Researcher: The target is a bacterial ABM domain-containing protein, and the binder is a nanobody.

Target sequence: MVTKGLYVAFEAKPGLEGAVADFLKAGLSIVNKERDTTAWFALEMGPAKFGIFDVFEKEDGRDFHLNGDLAKLLFSRADELFSSPPVVQKLDVIASKLP

Starting nanobody: QVQLQESGGGLVQAGGSLRLSCAASGNISNILIVGWYRQAPGKERELVASIDMRPLTGYADSVKGRFTISRDNAKNTVYLQMNSLKPEDTAVYYCAASTLMRIFDPRLPEEDVAYWGQGTQVTVSS

Here is the predicted structure of the unmutated complex.
Amino acid sequence: MVTKGLYVAFEAKPGLEGAVADFLKAGLSIVNKERDTTAWFALEMGPAKFGIFDVFEKEDGRDFHLNGDLAKLLFSRADELFSSPPVVQKLDVIASKLP
Amino acid sequence: QVQLQESGGGLVQAGGSLRLSCAASGNISNILIVGWYRQAPGKERELVASIDMRPLTGYADSVKGRFTISRDNAKNTVYLQMNSLKPEDTAVYYCAASTLMRIFDPRLPEEDVAYWGQGTQVTVSS
Repeated sequence: MVTKGLYVAFEAKPGLEGAVADFLKAGLSIVNKERDTTAWFALEMGPAKFGIFDVFEKEDGRDFHLNGDLAKLLFSRADELFSSPPVVQKLDVIASKLP
Repeated sequence: QVQLQESGGGLVQAGGSLRLSCAASGNISNILIVGWYRQAPGKERELVASIDMRPLTGYADSVKGRFTISRDNAKNTVYLQMNSLKPEDTAVYYCAASTLMRIFDPRLPEEDVAYWGQGTQVTVSS
């Protein structure tokens, strides 16, 4: 049962929307190696607006993901790809339905 | 719920030092950034210092080089070491915490604050 969530929001620089989408799609192979990341969603949320929403059973898995290889790669490319600093929010999951 | 308890305020002569503590309790696993705000009489509340989970720190220009923010994760406590205090530092100091942070930007805007302490008075006499 998932109890913890993480939401990351960011905006692509003008003209880099496709590069951001491609980066997020490529990130799936990294996330698939994370045993404790129960579900992970890369999202388009409007013009140039993107997000990642993911859920975890425990805070340890969330902290592992937040300090993991995908997060490091995202942050290392932030000045290249994003028009402003990414925003990260930690969440409690109060209700969920998963397959 | 999260509770933030400040301590360490008081009266000190100019040039002196104080250390403020902010102890966090309750469901604190979602906190990403902690900061200190202050409000002097007749002035707007201002961010003084902040520290995120990585840690990255930020300081107001008026306190840079004199104040140091730090944390002790084992005690769930954030400290503000205030050296070379000036009468202009007189204010109520508030601990503030958020479940939201901006990557590479240690600022803690007031609209992002989820939890406030009750405040501790710091008075610097000339």

What does the site look like?

Modeller: It centers on the target's strand from V87 to D92, with loop residues P85 and P86, strand residue K4, and helical residues E59, R62, L66, N67, L74 and F75. The nanobody's CDR3 pairs backbone to backbone with P86, V88 and K90, while CDR1 hydrogen-bonds to K4, R62, K90 and D92. Numbering is sequential along each chain. All structures and outcomes here are computed predictions, not measurements.

Researcher: Is a candidate with nanobody mutations N30→D and T99→V predicted to bind better, worse or the same as the start?

Modeller: Far worse, with no reliable placement on the target. In CDR1, N30 hydrogen-bonds to the target's R62 and D92, and aspartate may be repelled by D92. In CDR3, T99 pairs with the target's K90 through its backbone, which valine could also do. Either mutation could be responsible.

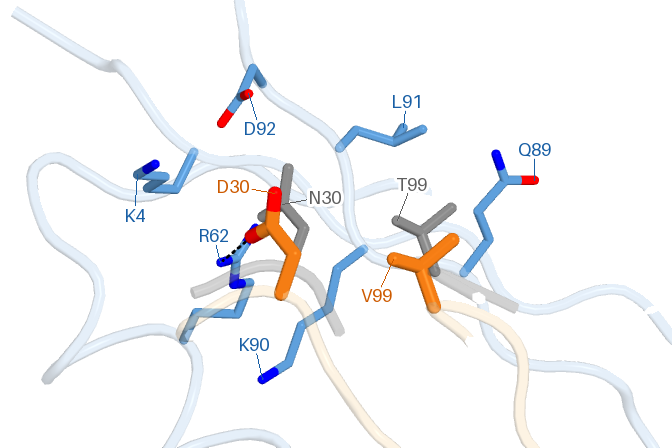
N30→D and T99→V near target R62, K90 and D92, with old side chains gray, new ones orange and target residues blue. Only one of the repeated predictions is pictured each time, with dashes for its possible hydrogen bonds; the discussion ignores those that don't recur across predictions.

Researcher: Do L32→F and L100→T improve the modelled fit?

Modeller: No, predicted binding worsens. In CDR1, F32 keeps leucine's contacts with target V88, Q89 and K90 and adds L66, but the nanobody's M53 loses L66 and its S29 loses a backbone bond to K90. The ring may crowd its neighbors. In CDR3, T100 only grazes target V87 and Q89, where leucine rested.

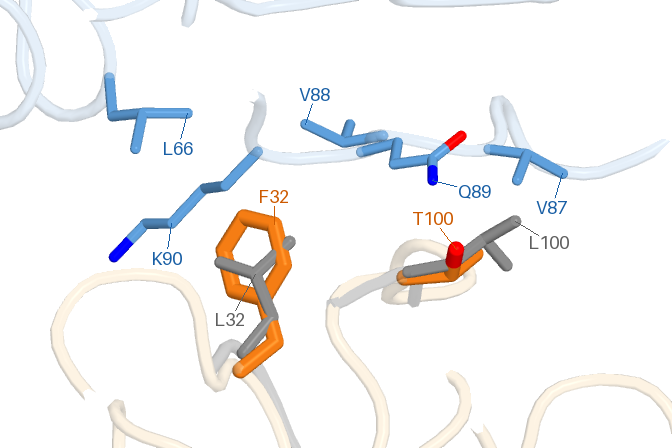
L32→F and L100→T beside target L66 and V87 to K90.

Researcher: Would you class L100→Y with R102→Q as affinity-enhancing, affinity-reducing or neutral?

Modeller: Affinity-reducing, by prediction. Y100 keeps target V87 and Q89, and Q102 settles against V87, which arginine only brushed. The nanobody's F104 also gains target A78, P85 and P86. These added contacts don't explain the decline.

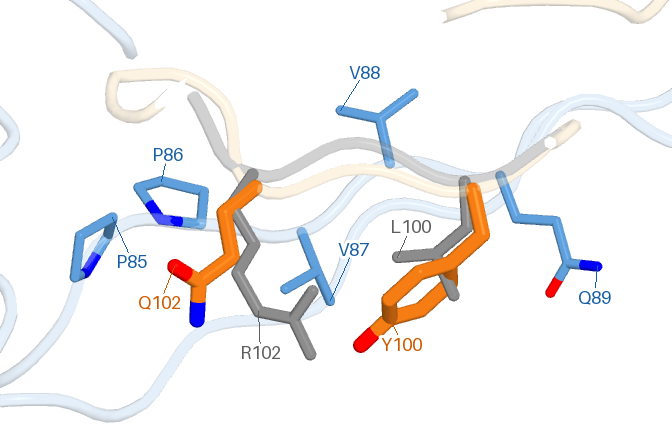
L100→Y and R102→Q along target P85 to Q89.

Researcher: How does N30→Y with L32→M compare with the start?

Modeller: Predicted binding is far worse, and no dependable complex emerges. Tyrosine may be too bulky for N30's place among target R62, K90, L91 and D92. Methionine also puts a longer chain against the target's strand, so the cause is unresolved.

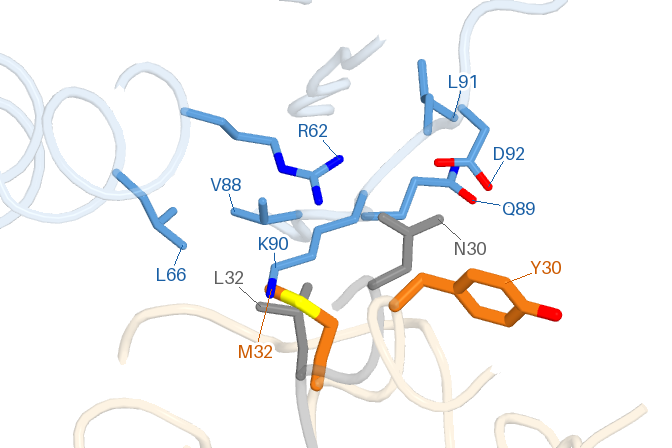
N30→Y and L32→M near target R62, V88, K90 and D92.

Researcher: Do M53→I and T99→N improve complementarity?

Modeller: Yes, predicted binding improves. N99 keeps the backbone pairing with target K90 and adds a side-chain hydrogen bond to that residue's backbone. In CDR2, I53 has lighter contact with target L66 than methionine had. The added bond is the likelier benefit, though it isn't isolated. This candidate becomes the current lead, carrying both mutations forward.

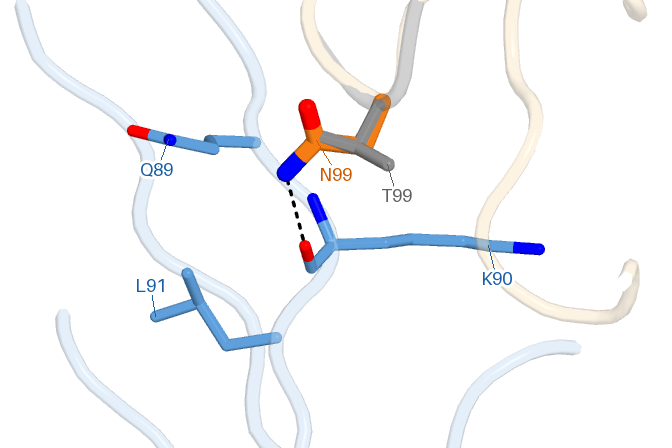
T99→N beside target Q89, K90 and L91.

Researcher: How would you classify L32→E with L100→Y?

Modeller: Strongly affinity-reducing in the prediction, with no trustworthy binding position. Glutamate puts a charge where leucine met target V88, Q89 and K90, and burying it could be costly. Y100, replacing the leucine against V87 and Q89, may contribute too.

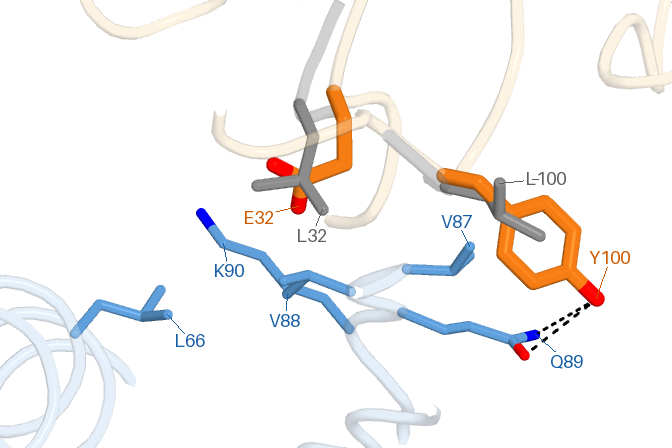
L32→E and L100→Y facing target L66 and V87 to K90.

Researcher: Is S29→G with N99→D better, worse or the same as the current lead?

Modeller: Far worse, as predicted, and the nanobody's placement is uncertain. S29 hydrogen-bonds to target K4, touches E59, and bonds through its backbone to R62 and K90. Glycine removes the hydroxyl and may loosen the loop. Aspartate lacks the amide hydrogens N99 presumably donates to the K90 backbone.

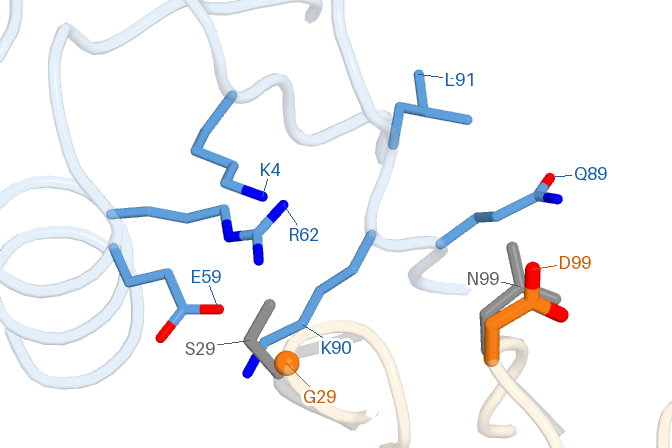
S29→G and N99→D near target K4, E59, R62 and K90.

Researcher: Do L32→F and R54→G give a better fit?

Modeller: No, predicted binding is far worse. F32 again adds target L66, while the nanobody's L100 loses Q89 and its D105 loses P85, suggesting that CDR3 shifts. In CDR2, R54 only skimmed target F75, and glycine makes no lasting contact.

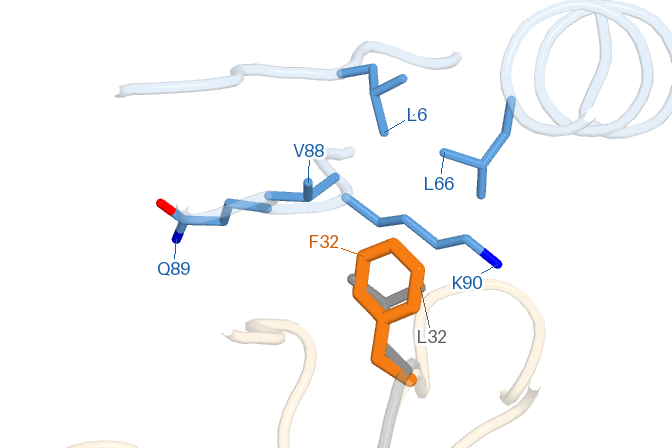
L32→F among target L6, L66 and V88 to K90.

Researcher: Is L100→V with D105→G enhancing, reducing or neutral?

Modeller: It is expected to reduce affinity. V100 keeps target Q89 but loses V87, and G105 gives up aspartate's contact with P85. The nanobody's F104 trades target F75 for P85, so this part of CDR3 may be rearranging.

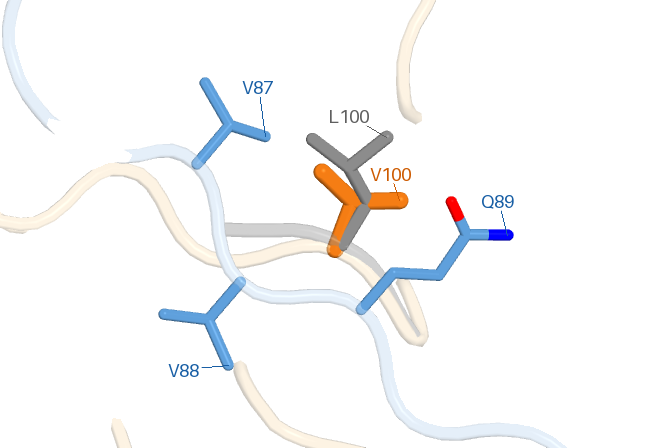
L100→V beside target V87, V88 and Q89.

Researcher: Where does L32→F with L100→I stand against the current lead?

Modeller: Far worse in predicted binding. F32 reaches target L66 as before, I100 keeps Q89 but loses V87, and the nanobody's D105 comes away from P85. Each F32 candidate loses contacts elsewhere, which suggests crowding, though the ring never appears alone.

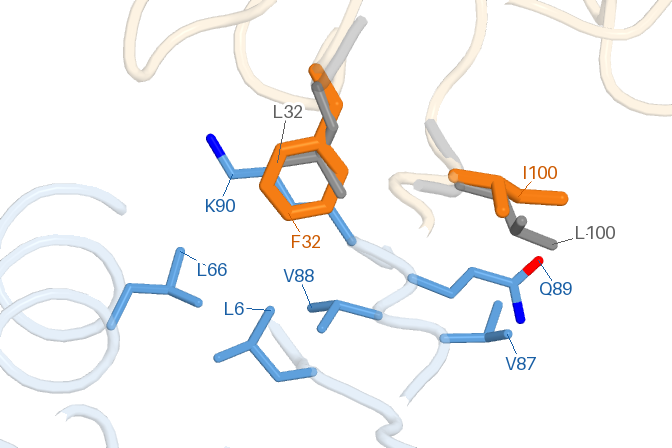
L32→F and L100→I near target L6, L66 and V87 to K90.

Researcher: Do L32→A and R54→Y improve the interface?

Modeller: Yes, modelled binding improves. A32 keeps only target K90, giving up V88 and Q89. Y54 hydrogen-bonds to the backbone of target L66, whereas arginine merely brushed F75. Alanine may relieve crowding while tyrosine anchors CDR2 to the helix, but their shares can't be separated. Both join the current lead.

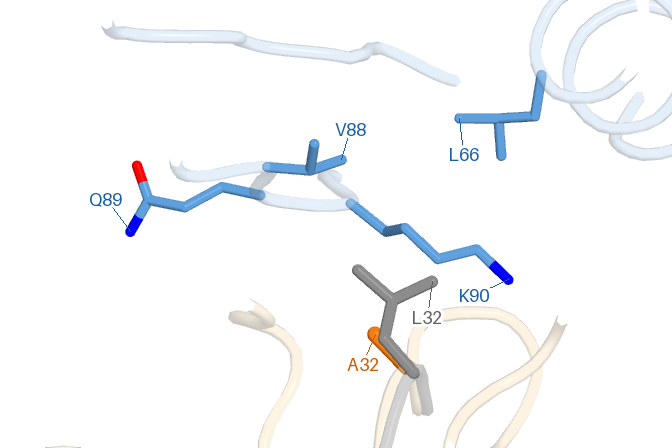
L32→A facing target L66 and V88 to K90.

Researcher: Which class fits I31→D with N99→L?

Modeller: Strongly affinity-reducing, by prediction, with no credible docked arrangement. Leucine can't make N99's side-chain bond to the target's K90 backbone. In CDR1, I31 has little contact with K90, but a charge there might disturb the loop.

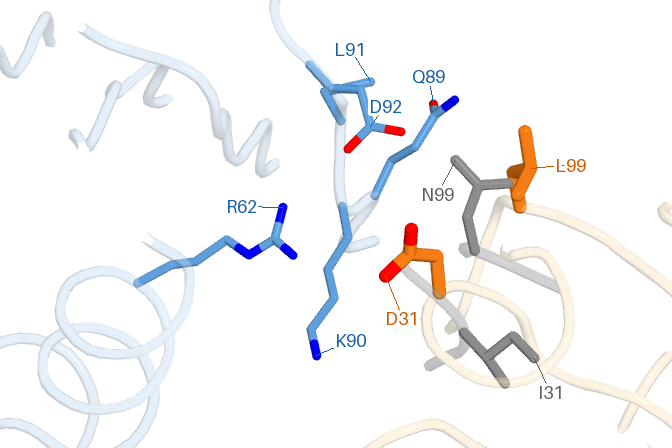
I31→D and N99→L near target R62, K90 and D92.

Researcher: Is N30→T with M101→R better, worse or the same?

Modeller: Predicted to be far worse, again without a reliable complex. Threonine may be too short to bridge target R62 and D92 as N30 does. In CDR3, M101 pairs with the backbone of target V88 and lies against it, and arginine brings a charge to that nonpolar contact.

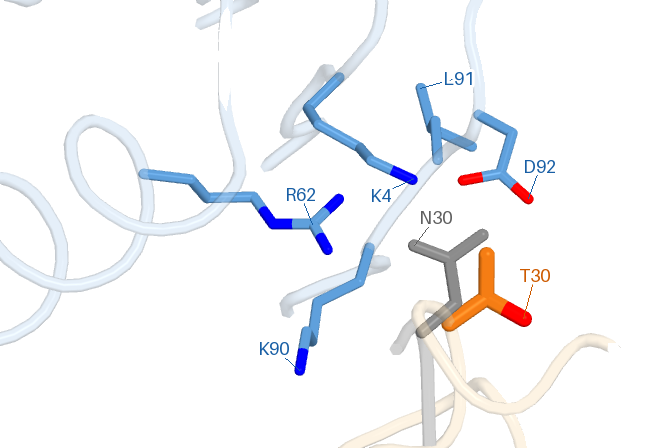
N30→T among target K4, R62, K90, L91 and D92.

Researcher: Do N27→T and S29→I improve complementarity?

Modeller: No, computed binding worsens. In CDR1, T27 loses asparagine's hydrogen bond to target D92. I29 keeps the E59 contact and the backbone bond to K90, but loses the bonds to K4 and R62. This charged patch appears to prefer hydrogen-bonding partners.

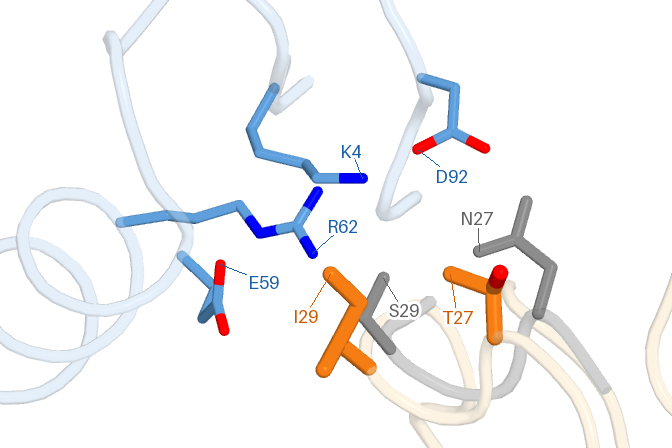
N27→T and S29→I near target K4, E59, R62 and D92.

Researcher: How do you classify L100→T with F104→G?

Modeller: Affinity-enhancing, in the prediction. T100 keeps target Q89 but loses V87, and G104 hardly reaches target F75, which phenylalanine lay against. The contacts don't explain the gain, though glycine might let CDR3 relax. T100 also appeared in a weaker candidate with F32, so its value may depend on its neighbors. Both mutations enter the current lead.

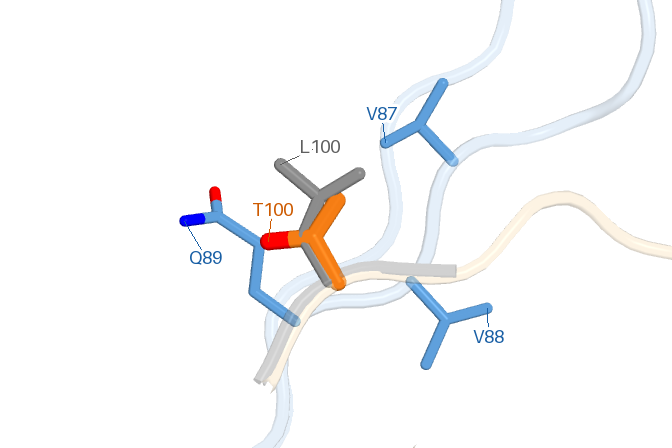
L100→T beside target V87, V88 and Q89.

Researcher: Is I53→Y with Y54→G better, worse or the same?

Modeller: Far worse, as modelled. Y53 keeps isoleucine's contact with target L66 and takes over the hydrogen bond to its backbone. But G54 loses both that bond and the contact Y54 has with F75, and the nanobody's N99 loses its side-chain bond to K90. Moving the tyrosine apparently doesn't preserve the surrounding fit.

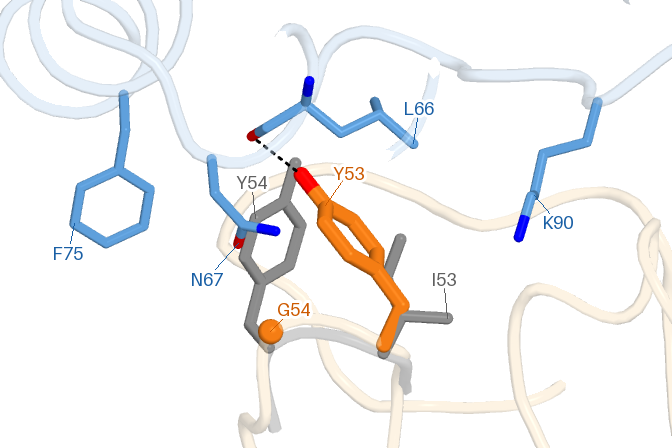
I53→Y and Y54→G near target L66, N67, F75 and K90.

Researcher: Which design is best overall?

Modeller: The current lead, with L32→A, M53→I, R54→Y, T99→N, L100→T and F104→G. It has a confidently modelled interface and is predicted to bind far better than the start.

Final nanobody: QVQLQESGGGLVQAGGSLRLSCAASGNISNIAIVGWYRQAPGKERELVASIDIYPLTGYADSVKGRFTISRDNAKNTVYLQMNSLKPEDTAVYYCAASNTMRIGDPRLPEEDVAYWGQGTQVTVSS

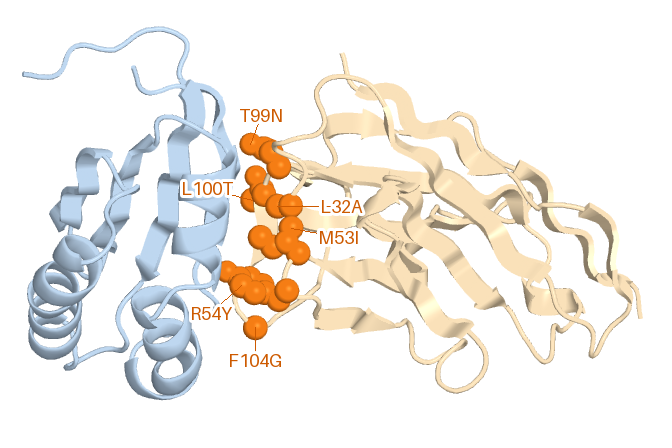
The final complex, with the target pale blue, the nanobody pale orange and side chains that differ from the start as orange spheres.

Researcher: What does this target want from a binder?

Modeller: The predictions favor CDR3 backbone pairing from N99, M101 and I103 to target K90, V88 and P86. Position 99 does best with an amide that also bonds to the K90 backbone, while nonpolar M101 and I103 cover V88 and, for I103, F75. In CDR1, they favor small polar side chains, N27, S29 and N30, facing target K4, R62 and D92. In CDR2, they favor nonpolar I53 against L66 and aromatic Y54 reaching the L66 backbone and F75. Small residues at 32 and 104 fit the best design, as do T100 against Q89 and D105 against P85.

They disfavor bulk or charge at 32, replacing the polar CDR1 residues, valine, leucine or aspartate at 99, and glycine at 54. Mutations came in pairs, so each preference is an inference, and extra contacts alone don't ensure better predicted binding.